Shaping a nanobody against a betaproteobacterial plasmid stabilization protein

This site asks a binder to cover nonpolar side chains that lie among arginines, on a surface made mostly of strands and loops. Burying the nonpolar parts is generally favorable, but the charged groups beside them need either water or a polar partner. The target is a plasmid stabilization system protein from Betaproteobacteria, and the binder is a 124-residue nanobody. The structures and outcomes are all computed predictions, with no assay behind them.

Target sequence: MRVRLLDQAKNDLVALGQYYRDVGGDVLARKMVARIKTPVLSLKDNPDIAPSYELAPGIRRLVVAKGAFLVFYRVRVDVEVLHIRRAARDSATGDELGQIATKE

Starting nanobody: QVQLVESGGGLVQAGGSLRLSCAASGFTGPPQDHAWFRRAPGKEREFVAAIMDDRSGTFYTDSVKGRFTISRDHAKNTVSLQMNSLRPEDTAVYYCAADVWTGGNGEDYSKIYWGQGTRVTVSA

In silico complex, binder last:
């Protein structure tokens, strides 16, 4: 069983990496991308770790990087990653990545 | 105040078509994910269709695949459900749902809003 990023998820990850590079340089970008990639790659070993997404049964939603990002995936022959999004936050609770990304 | 308002329900004969619409108002920005659920008399609410962002994909429960199409209209900021080849088993109240990714107090990573529902009756 492999982990495959579908086209939208690839574009999402590229955009996230670019955002952090613009905010804090290459070291920050590599760190943040790794905090997403590591748990995503681990899905090959535990594909059922995340619960089903309520609005799209059959799609699972994994929370990664201390709640900073959401990974949407489904389990077929391979694990197919559909989307990678920032969690929308309007408070400081539980998200040091949001602090890094938006700190002024 | 946030609202989802469904419209387009009604009575239709088997084999007919209906188009449901869901209008969102009061949101700071448009919700990212939308879904339709339905509740038949005496049954639990069940998933019908979802659209995750315009380019992310659509998902359907097996019994409606090929007959129902969920879509998003950017110009009208609405989500629609085109229902073709309707069957008596499709008789239900149809609910629009939207997920807005908000961080409130605590660690809630989503907030789901529901409409009041629109009734669809399919007669034999």
């Amino acid at each position: 069983m492999r982990v495959r990023l579908l086209d939208q998820a690839k574009n999402d990850l590229v955009a996230l990496g670019q955002y952090y590079r613009d905010v804090g340089g290459d070291v920050l970008a590599r760190k943040m991308v790794a905090r997403i990639k590591t748990p995503v790659l681990s899905l090959k070993d535990n594909p059922d770790i995340a619960p089903s997404y309520e609005l799209a049964p059959g799609i699972r939603r994994l929370v990664v990087a201390k709640g900073a990002f959401l990974v949407f995936y489904r389990v077929r022959v391979d694990v197919e990653v559909l989307h990678i999004r920032r969690a929308a936050r309007d408070s400081a609770t539980g998200d040091e990545l949001g602090q890094i990304a938006t700190k002024e | 105040q946030v609202q989802l308002v469904e419209s387009g329900g009604g009575l239709v004969q088997a084999g007919g078509s209906l188009r449901l619409s869901c209008a969102a108002s009061g949101f700071t920005g448009p919700p990212q994910d939308h879904a339709w659920f339905r509740r038949a008399p005496g049954k639990e609410r069940e998933f019908v269709a979802a659209i995750m962002d315009d380019r992310s994909g659509t998902f359907y429960t097996d019994s409606v695949k090929g007959r129902f199409t969920i879509s998003r209209d950017h110009a009208k900021n609405t989500v629609s459900l085109q229902m073709n080849s309707l069957r008596p088993e499709d008789t239900a109240v149809y609910y629009c749902a939207a997920d807005v990714w908000t961080g409130g107090n605590g660690e809630d990573y989503s907030k789901i809003y529901w409409g009041q529902g629109t009734r669809v009756t399919v007669s034999a």

Numbering is sequential along each chain and follows no antibody scheme. At the start, binder Ala35, Phe37, Phe47, Asp99 and Ile112 gather around target Leu55. Binder Asp33 and Asp99 hydrogen bond to target Tyr53, and Asp33 also pairs with target Arg85. Each design is compared with the baseline, meaning the best design so far.

Grafting T102R onto the starting nanobody leaves its predicted grip on the target about the same. In CDR3, Thr102 only grazes target Ala88, whereas arginine reaches target Asp90 and forms a salt bridge. The binder shifts, however, and its Ser110 loses a hydrogen bond to target Arg61. The gain and loss may cancel, and threonine stays.

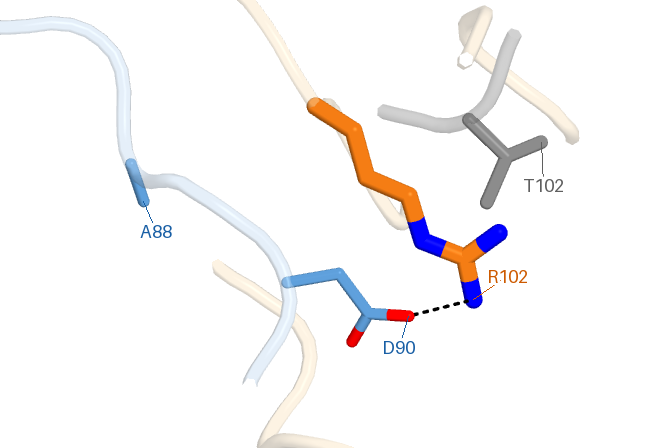
T102R near target Ala88 and Asp90, with the old binder laid onto the new pose, the old side chain gray, the new one orange and target residues blue. In every panel, a dashed line is a polar contact in that particular model; a bond that most other predictions lack is treated as absent in the text.

Binding-wise, the D33E+A98K design is predicted to be impaired. Asp33 in CDR1 engages target Tyr53 and Arg85, while Ala98 in CDR3 just brushes target Leu55. The variant has no reliably modelled arrangement, so its contacts are unknown. A longer acid could misalign the polar contacts, or lysine could fit poorly near the leucine. Neither replacement is kept.

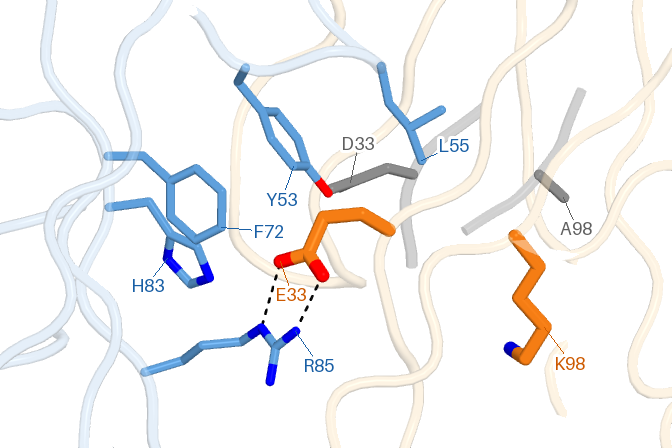
D33E+A98K with target Tyr53, Leu55, Phe72, His83 and Arg85.

The computed effect of A97M+G106S on binding is negative. Both positions are in CDR3, where Ala97 lightly meets target Leu55 and Gly106 has no lasting target contact. The new complex cannot be placed with confidence. Crowding by methionine and loss of glycine's backbone freedom are both plausible causes, and the baseline stands.

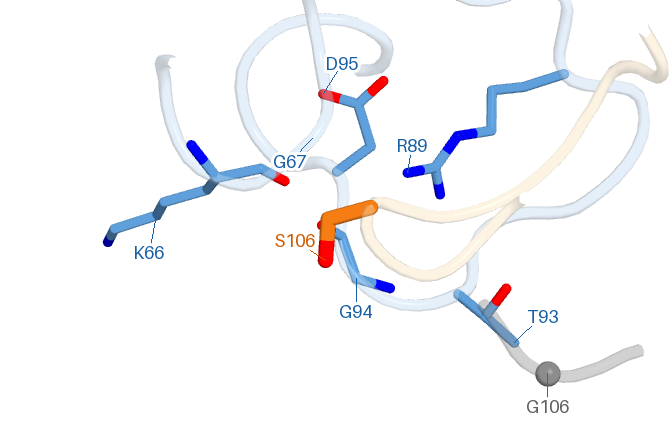
G106S laid onto the earlier pose, with target residues including Lys66, Gly67 and Arg89.

For A50I, the predicted binding verdict is favorable. Ala50 in CDR2 hardly reaches target Leu55 and Ala56, but isoleucine rests against both and against target Tyr53. The larger nonpolar side chain probably fills space left open beside this loop. The backbone of binder Pro30 also gains a hydrogen bond to target Arg89. A50I enters the baseline.

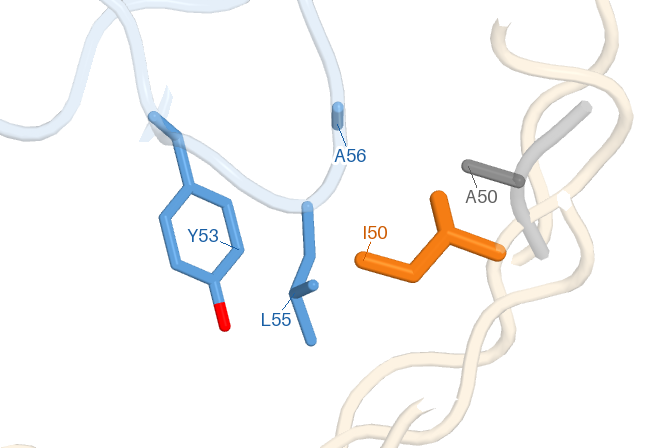
A50I with target Tyr53, Leu55 and Ala56.

Adding D108I to the baseline improves its modelled grip. Asp108 in CDR3 forms a salt bridge with target Arg61, which isoleucine trades for packing against target Val63 and Leu70. Binder Gly106 gains a backbone hydrogen bond with target Lys66, while binder Gln32 loses its bond to target Ala87 and binder Trp101 its packing against target Arg61. Covering the nonpolar strand residues appears to be worth more than the charge pair, and D108I is carried forward.

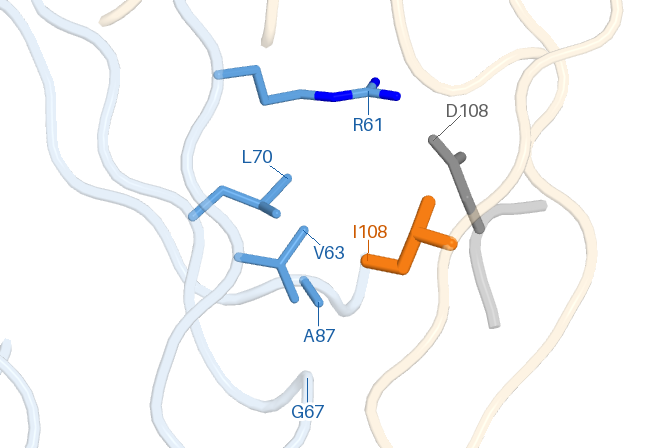
D108I with target Arg61, Val63, Gly67, Leu70 and Ala87.

In predicted binding, the S56L design is severely impaired. Ser56 in CDR2 lies at the fringe of target Gln8, Asp12 and His83, and with leucine no dependable pose emerges. This polar edge may have little room for a bulky hydrocarbon, although such light contacts do not establish why the loss is so large. Serine stays.

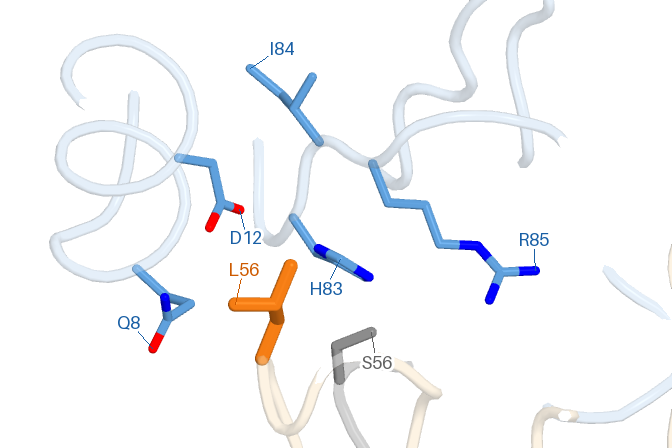
S56L with target Gln8, Asp12, His83, Ile84 and Arg85.

The effect of M52I+A97E on computed binding is strongly negative. Met52 in CDR2 lies against target Tyr53, Phe72 and His83, and its backbone bonds to target Arg85. Binder Ala97 sits at the edge of target Leu55. The variant's placement is uncertain. Branched isoleucine may fail to follow methionine's path, or glutamate may bury a charge beside the leucine. The pair is dropped with the cause unresolved.

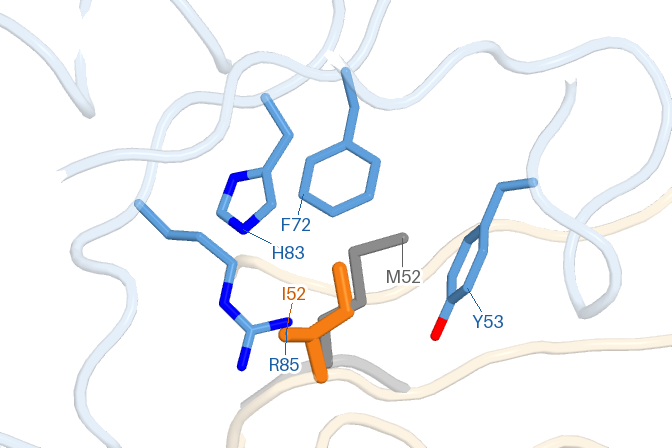
M52I laid onto the earlier pose, with target Tyr53, Phe72, His83 and Arg85.

Looking at F59A+I108Y, the predicted verdict is unfavorable. Phe59 in CDR2 covers target Ile59 and Leu82, whereas alanine only skims that isoleucine. At binder position 108, tyrosine leaves target Val63 and Leu70 for target Ala87. The hydrogen bonds from binder Gly106 and Ser110 disappear, as does the packing of binder Met52 against target Tyr53. Both replacements give up nonpolar contacts, so either could contribute, and neither is retained.

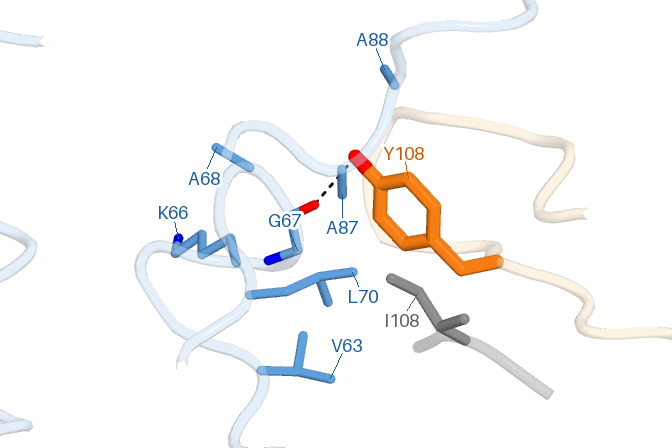
I108Y with target residues including Val63, Lys66, Leu70 and Ala87.

Grafting H34M+G57F onto the baseline greatly improves its predicted grip. In CDR2, Gly57 scarcely meets target His83, while phenylalanine lies against both His83 and target Leu82. In CDR1, His34 has no steady contact and methionine just reaches target Leu55. Binder Met52 and Phe59 give up target His83 and Leu82 respectively, binder Gly106 loses its backbone bond, and binder Arg72 comes close to the like charge of target Arg89. The new ring is the more visible explanation, but methionine could also help by altering the nanobody's internal packing. Both are carried forward.

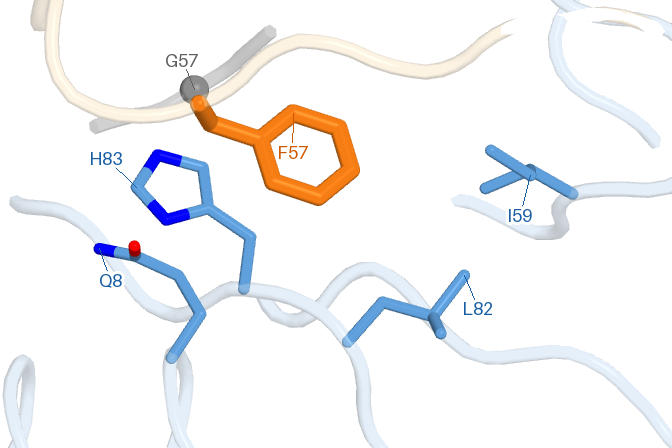
G57F with target Gln8, Ile59, Leu82 and His83.

Binding-wise, the R55Y design is computed to be essentially unchanged. Neither arginine nor tyrosine at this CDR2 position holds a steady contact with the target, which probably explains the indifference. Binder Asp99 gains packing against target Tyr53 without evident benefit, and Arg55 stays in the baseline.

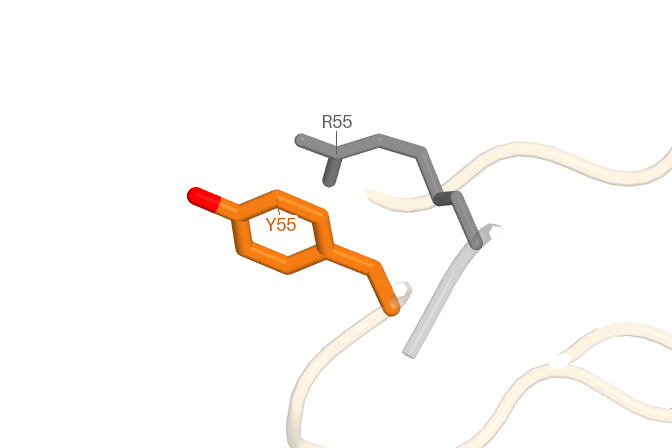
R55Y, with no target residue close enough to be drawn.

The predicted effect of F57I on binding is neutral. Isoleucine keeps the contact with target His83 but exchanges target Leu82 for Gln8, and binder Phe59 returns to that leucine. Binder Arg55 gains a salt bridge with target Asp12 and the close approach of like charges is relieved, while binder Met52 loses its packing against target Arg85. Position 57 apparently need not be aromatic when its neighbors can adjust. Phenylalanine remains.

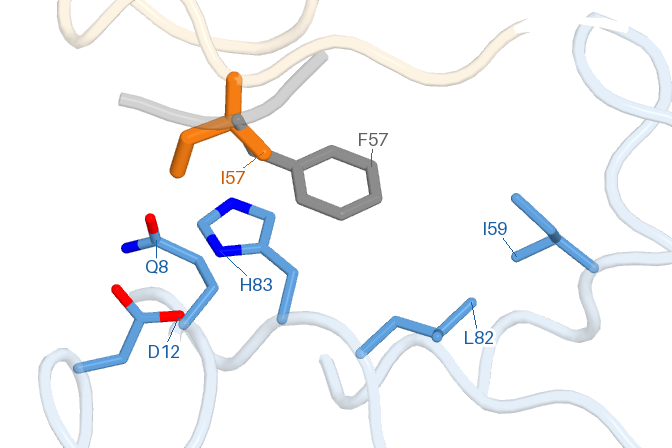
F57I with target Gln8, Asp12, Ile59, Leu82 and His83.

For Q32I, the computed binding verdict is strongly unfavorable. Glutamine and isoleucine at this CDR1 position both make only glancing contact with target Arg85 and Arg89. Yet the binder shifts, and its Met52, Ile108 and Ser110 lose contacts with target Arg85, Leu70 and Arg61 respectively. The local contacts do not explain this, though glutamine may support the shape of its loop. The replacement is discarded.

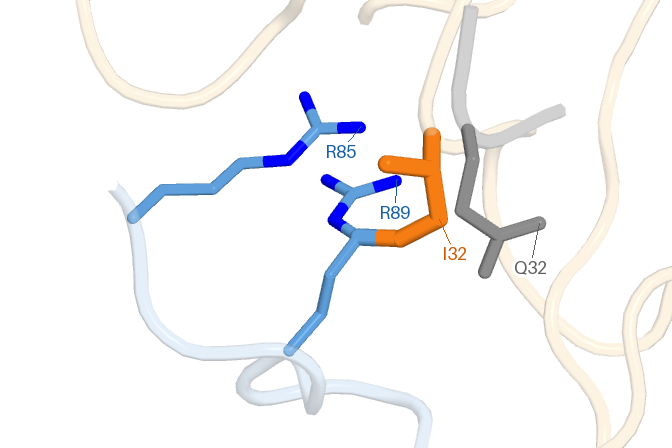
Q32I with target Arg85 and Arg89.

Placing Q32D on the baseline loosens its modelled grip. Aspartate turns glutamine's light contact into a salt bridge with target Arg89, so the contacts alone would suggest a gain. Since both a nonpolar and an acidic replacement fare worse, glutamine's length and neutral amide may matter to the binder's own structure. Gln32 stays.

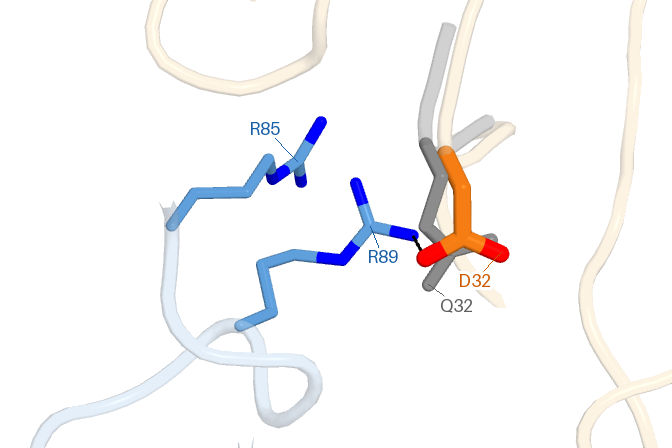
Q32D with target Arg85 and Arg89.

In predicted binding, the A35F+S110E design is heavily impaired. Ala35 in CDR1 sits directly against target Leu55, and Ser110 in CDR3 hydrogen bonds to target Arg61. No trustworthy arrangement is found for the variant. Phenylalanine may overfill the space around the leucine, and glutamate may be too long for serine's place despite its complementary charge. Neither is tested alone or kept.

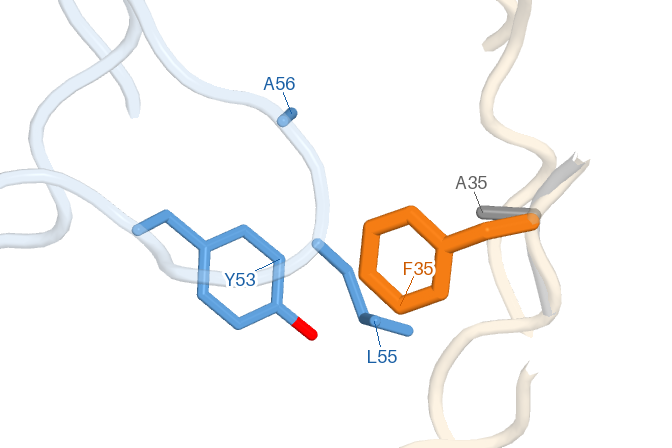
A35F laid onto the earlier pose, with target Tyr53, Leu55 and Ala56.

The effect of D33S+W101L on modelled binding is neutral. Ser33 keeps the hydrogen bond to target Tyr53, and the salt bridge with target Arg85 passes to binder Asp53. Binder Asp54 gains a bond to target His83, and binder Asp99 settles against target Tyr53. In CDR3, however, Trp101 covers target Leu70, Arg85 and Ala87, whereas leucine makes only faint contacts. Binder Pro30 and Pro31 also lose their backbone bonds to target Arg89. Gains and losses may offset each other, and the baseline is unchanged.

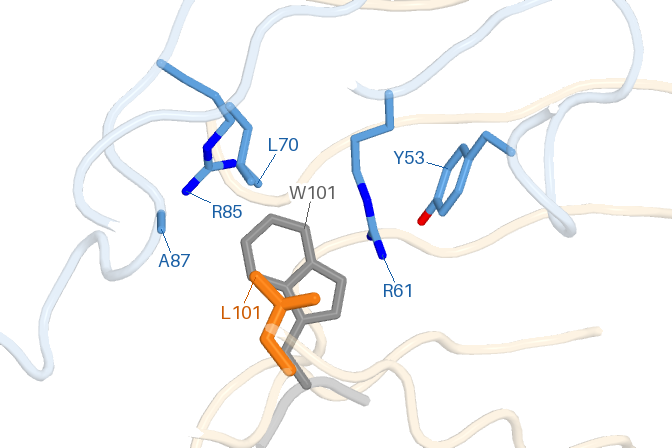
W101L with target Tyr53, Arg61, Leu70, Arg85 and Ala87.

Looking at D33S+G103I, the predicted verdict is favorable. Serine again bonds to target Tyr53 while binder Asp53 takes over target Arg85. In CDR3, Gly103 has no steady contact, but isoleucine rests on target Ala87. Binder Arg72 no longer sits close to target Arg89, although binder Pro31 loses its bond to that residue. The advantage over the previous design could come from keeping Trp101, adding Ile103 or both, and serine's own contribution is not isolated. Both replacements join the baseline.

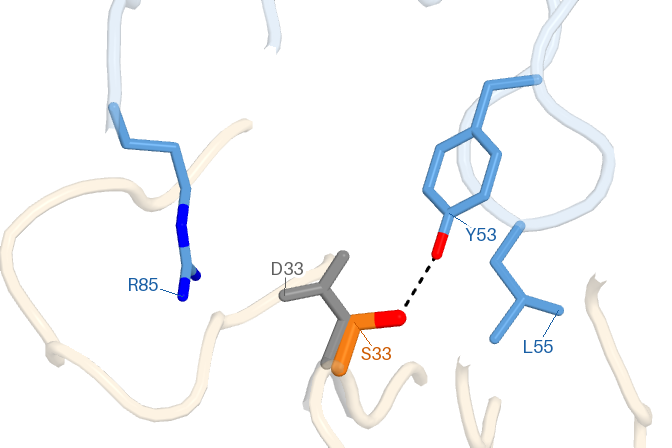
D33S with target Tyr53, Leu55 and Arg85.

Grafting R55Y onto this newer baseline leaves its predicted grip much as it was. Again, neither side chain has a lasting target contact. Binder Phe57 gains packing against target Ile59 while binder Pro30 loses its bond to target Arg89, and the replacement is not adopted.

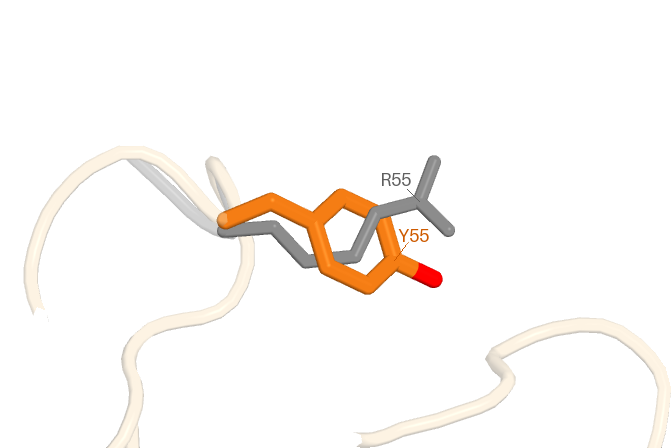
R55Y on the binder, with no target residue near enough to appear.

The best design overall carries D33S+H34M+A50I+G57F+G103I+D108I. It is predicted to bind far better than the starting nanobody, and its interface is modelled with confidence.

Final nanobody: QVQLVESGGGLVQAGGSLRLSCAASGFTGPPQSMAWFRRAPGKEREFVAIIMDDRSFTFYTDSVKGRFTISRDHAKNTVSLQMNSLRPEDTAVYYCAADVWTIGNGEIYSKIYWGQGTRVTVSA

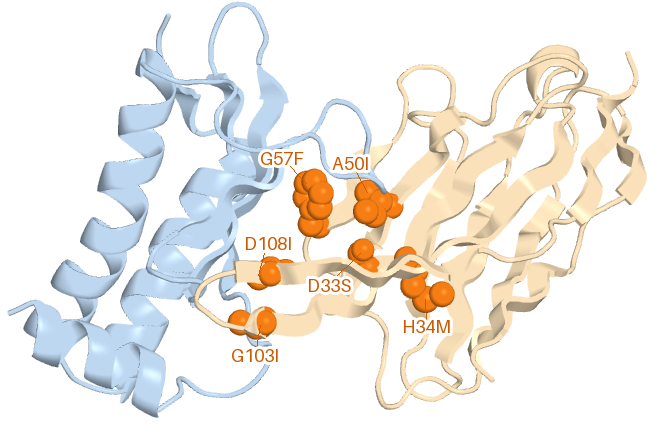
The whole final complex, with the target pale blue, the binder pale orange and side chains that differ from the start as orange spheres.

The predictions favor a close, largely nonpolar enclosure for target Leu55 and its loop, built from binder Phe37, Phe47, Ile50, Ile112 and Trp114, with small alanines at 35 and 97. Further hydrophobic side chains extend the interface. Binder Ile108 covers target Val63 and Leu70, binder Met52 and Trp101 meet target Phe72, and binder Phe59 meets target Ile59. Phenylalanine or isoleucine at binder position 57 suits target His83, and binder Ile103 reaches target Ala87. Of the gains, only those from Ile50 and Ile108 are isolated by single replacements.

The favored polar contacts use short side chains: binder Ser33 and Asp99 for target Tyr53, binder Asp99 and Ser110 for target Arg61, binder Asp54 for target His83, and binder Asp53 for target Arg85 and Arg89. On the binder, the predictions support keeping Gln32 and avoiding leucine at 56. More tentatively, because the evidence comes from paired replacements, they disfavor added bulk or charge at 35, 97 and 98. A new salt bridge is no assurance of better predicted binding here, and the designs that advance add nonpolar packing while leaving target Tyr53 its polar partners.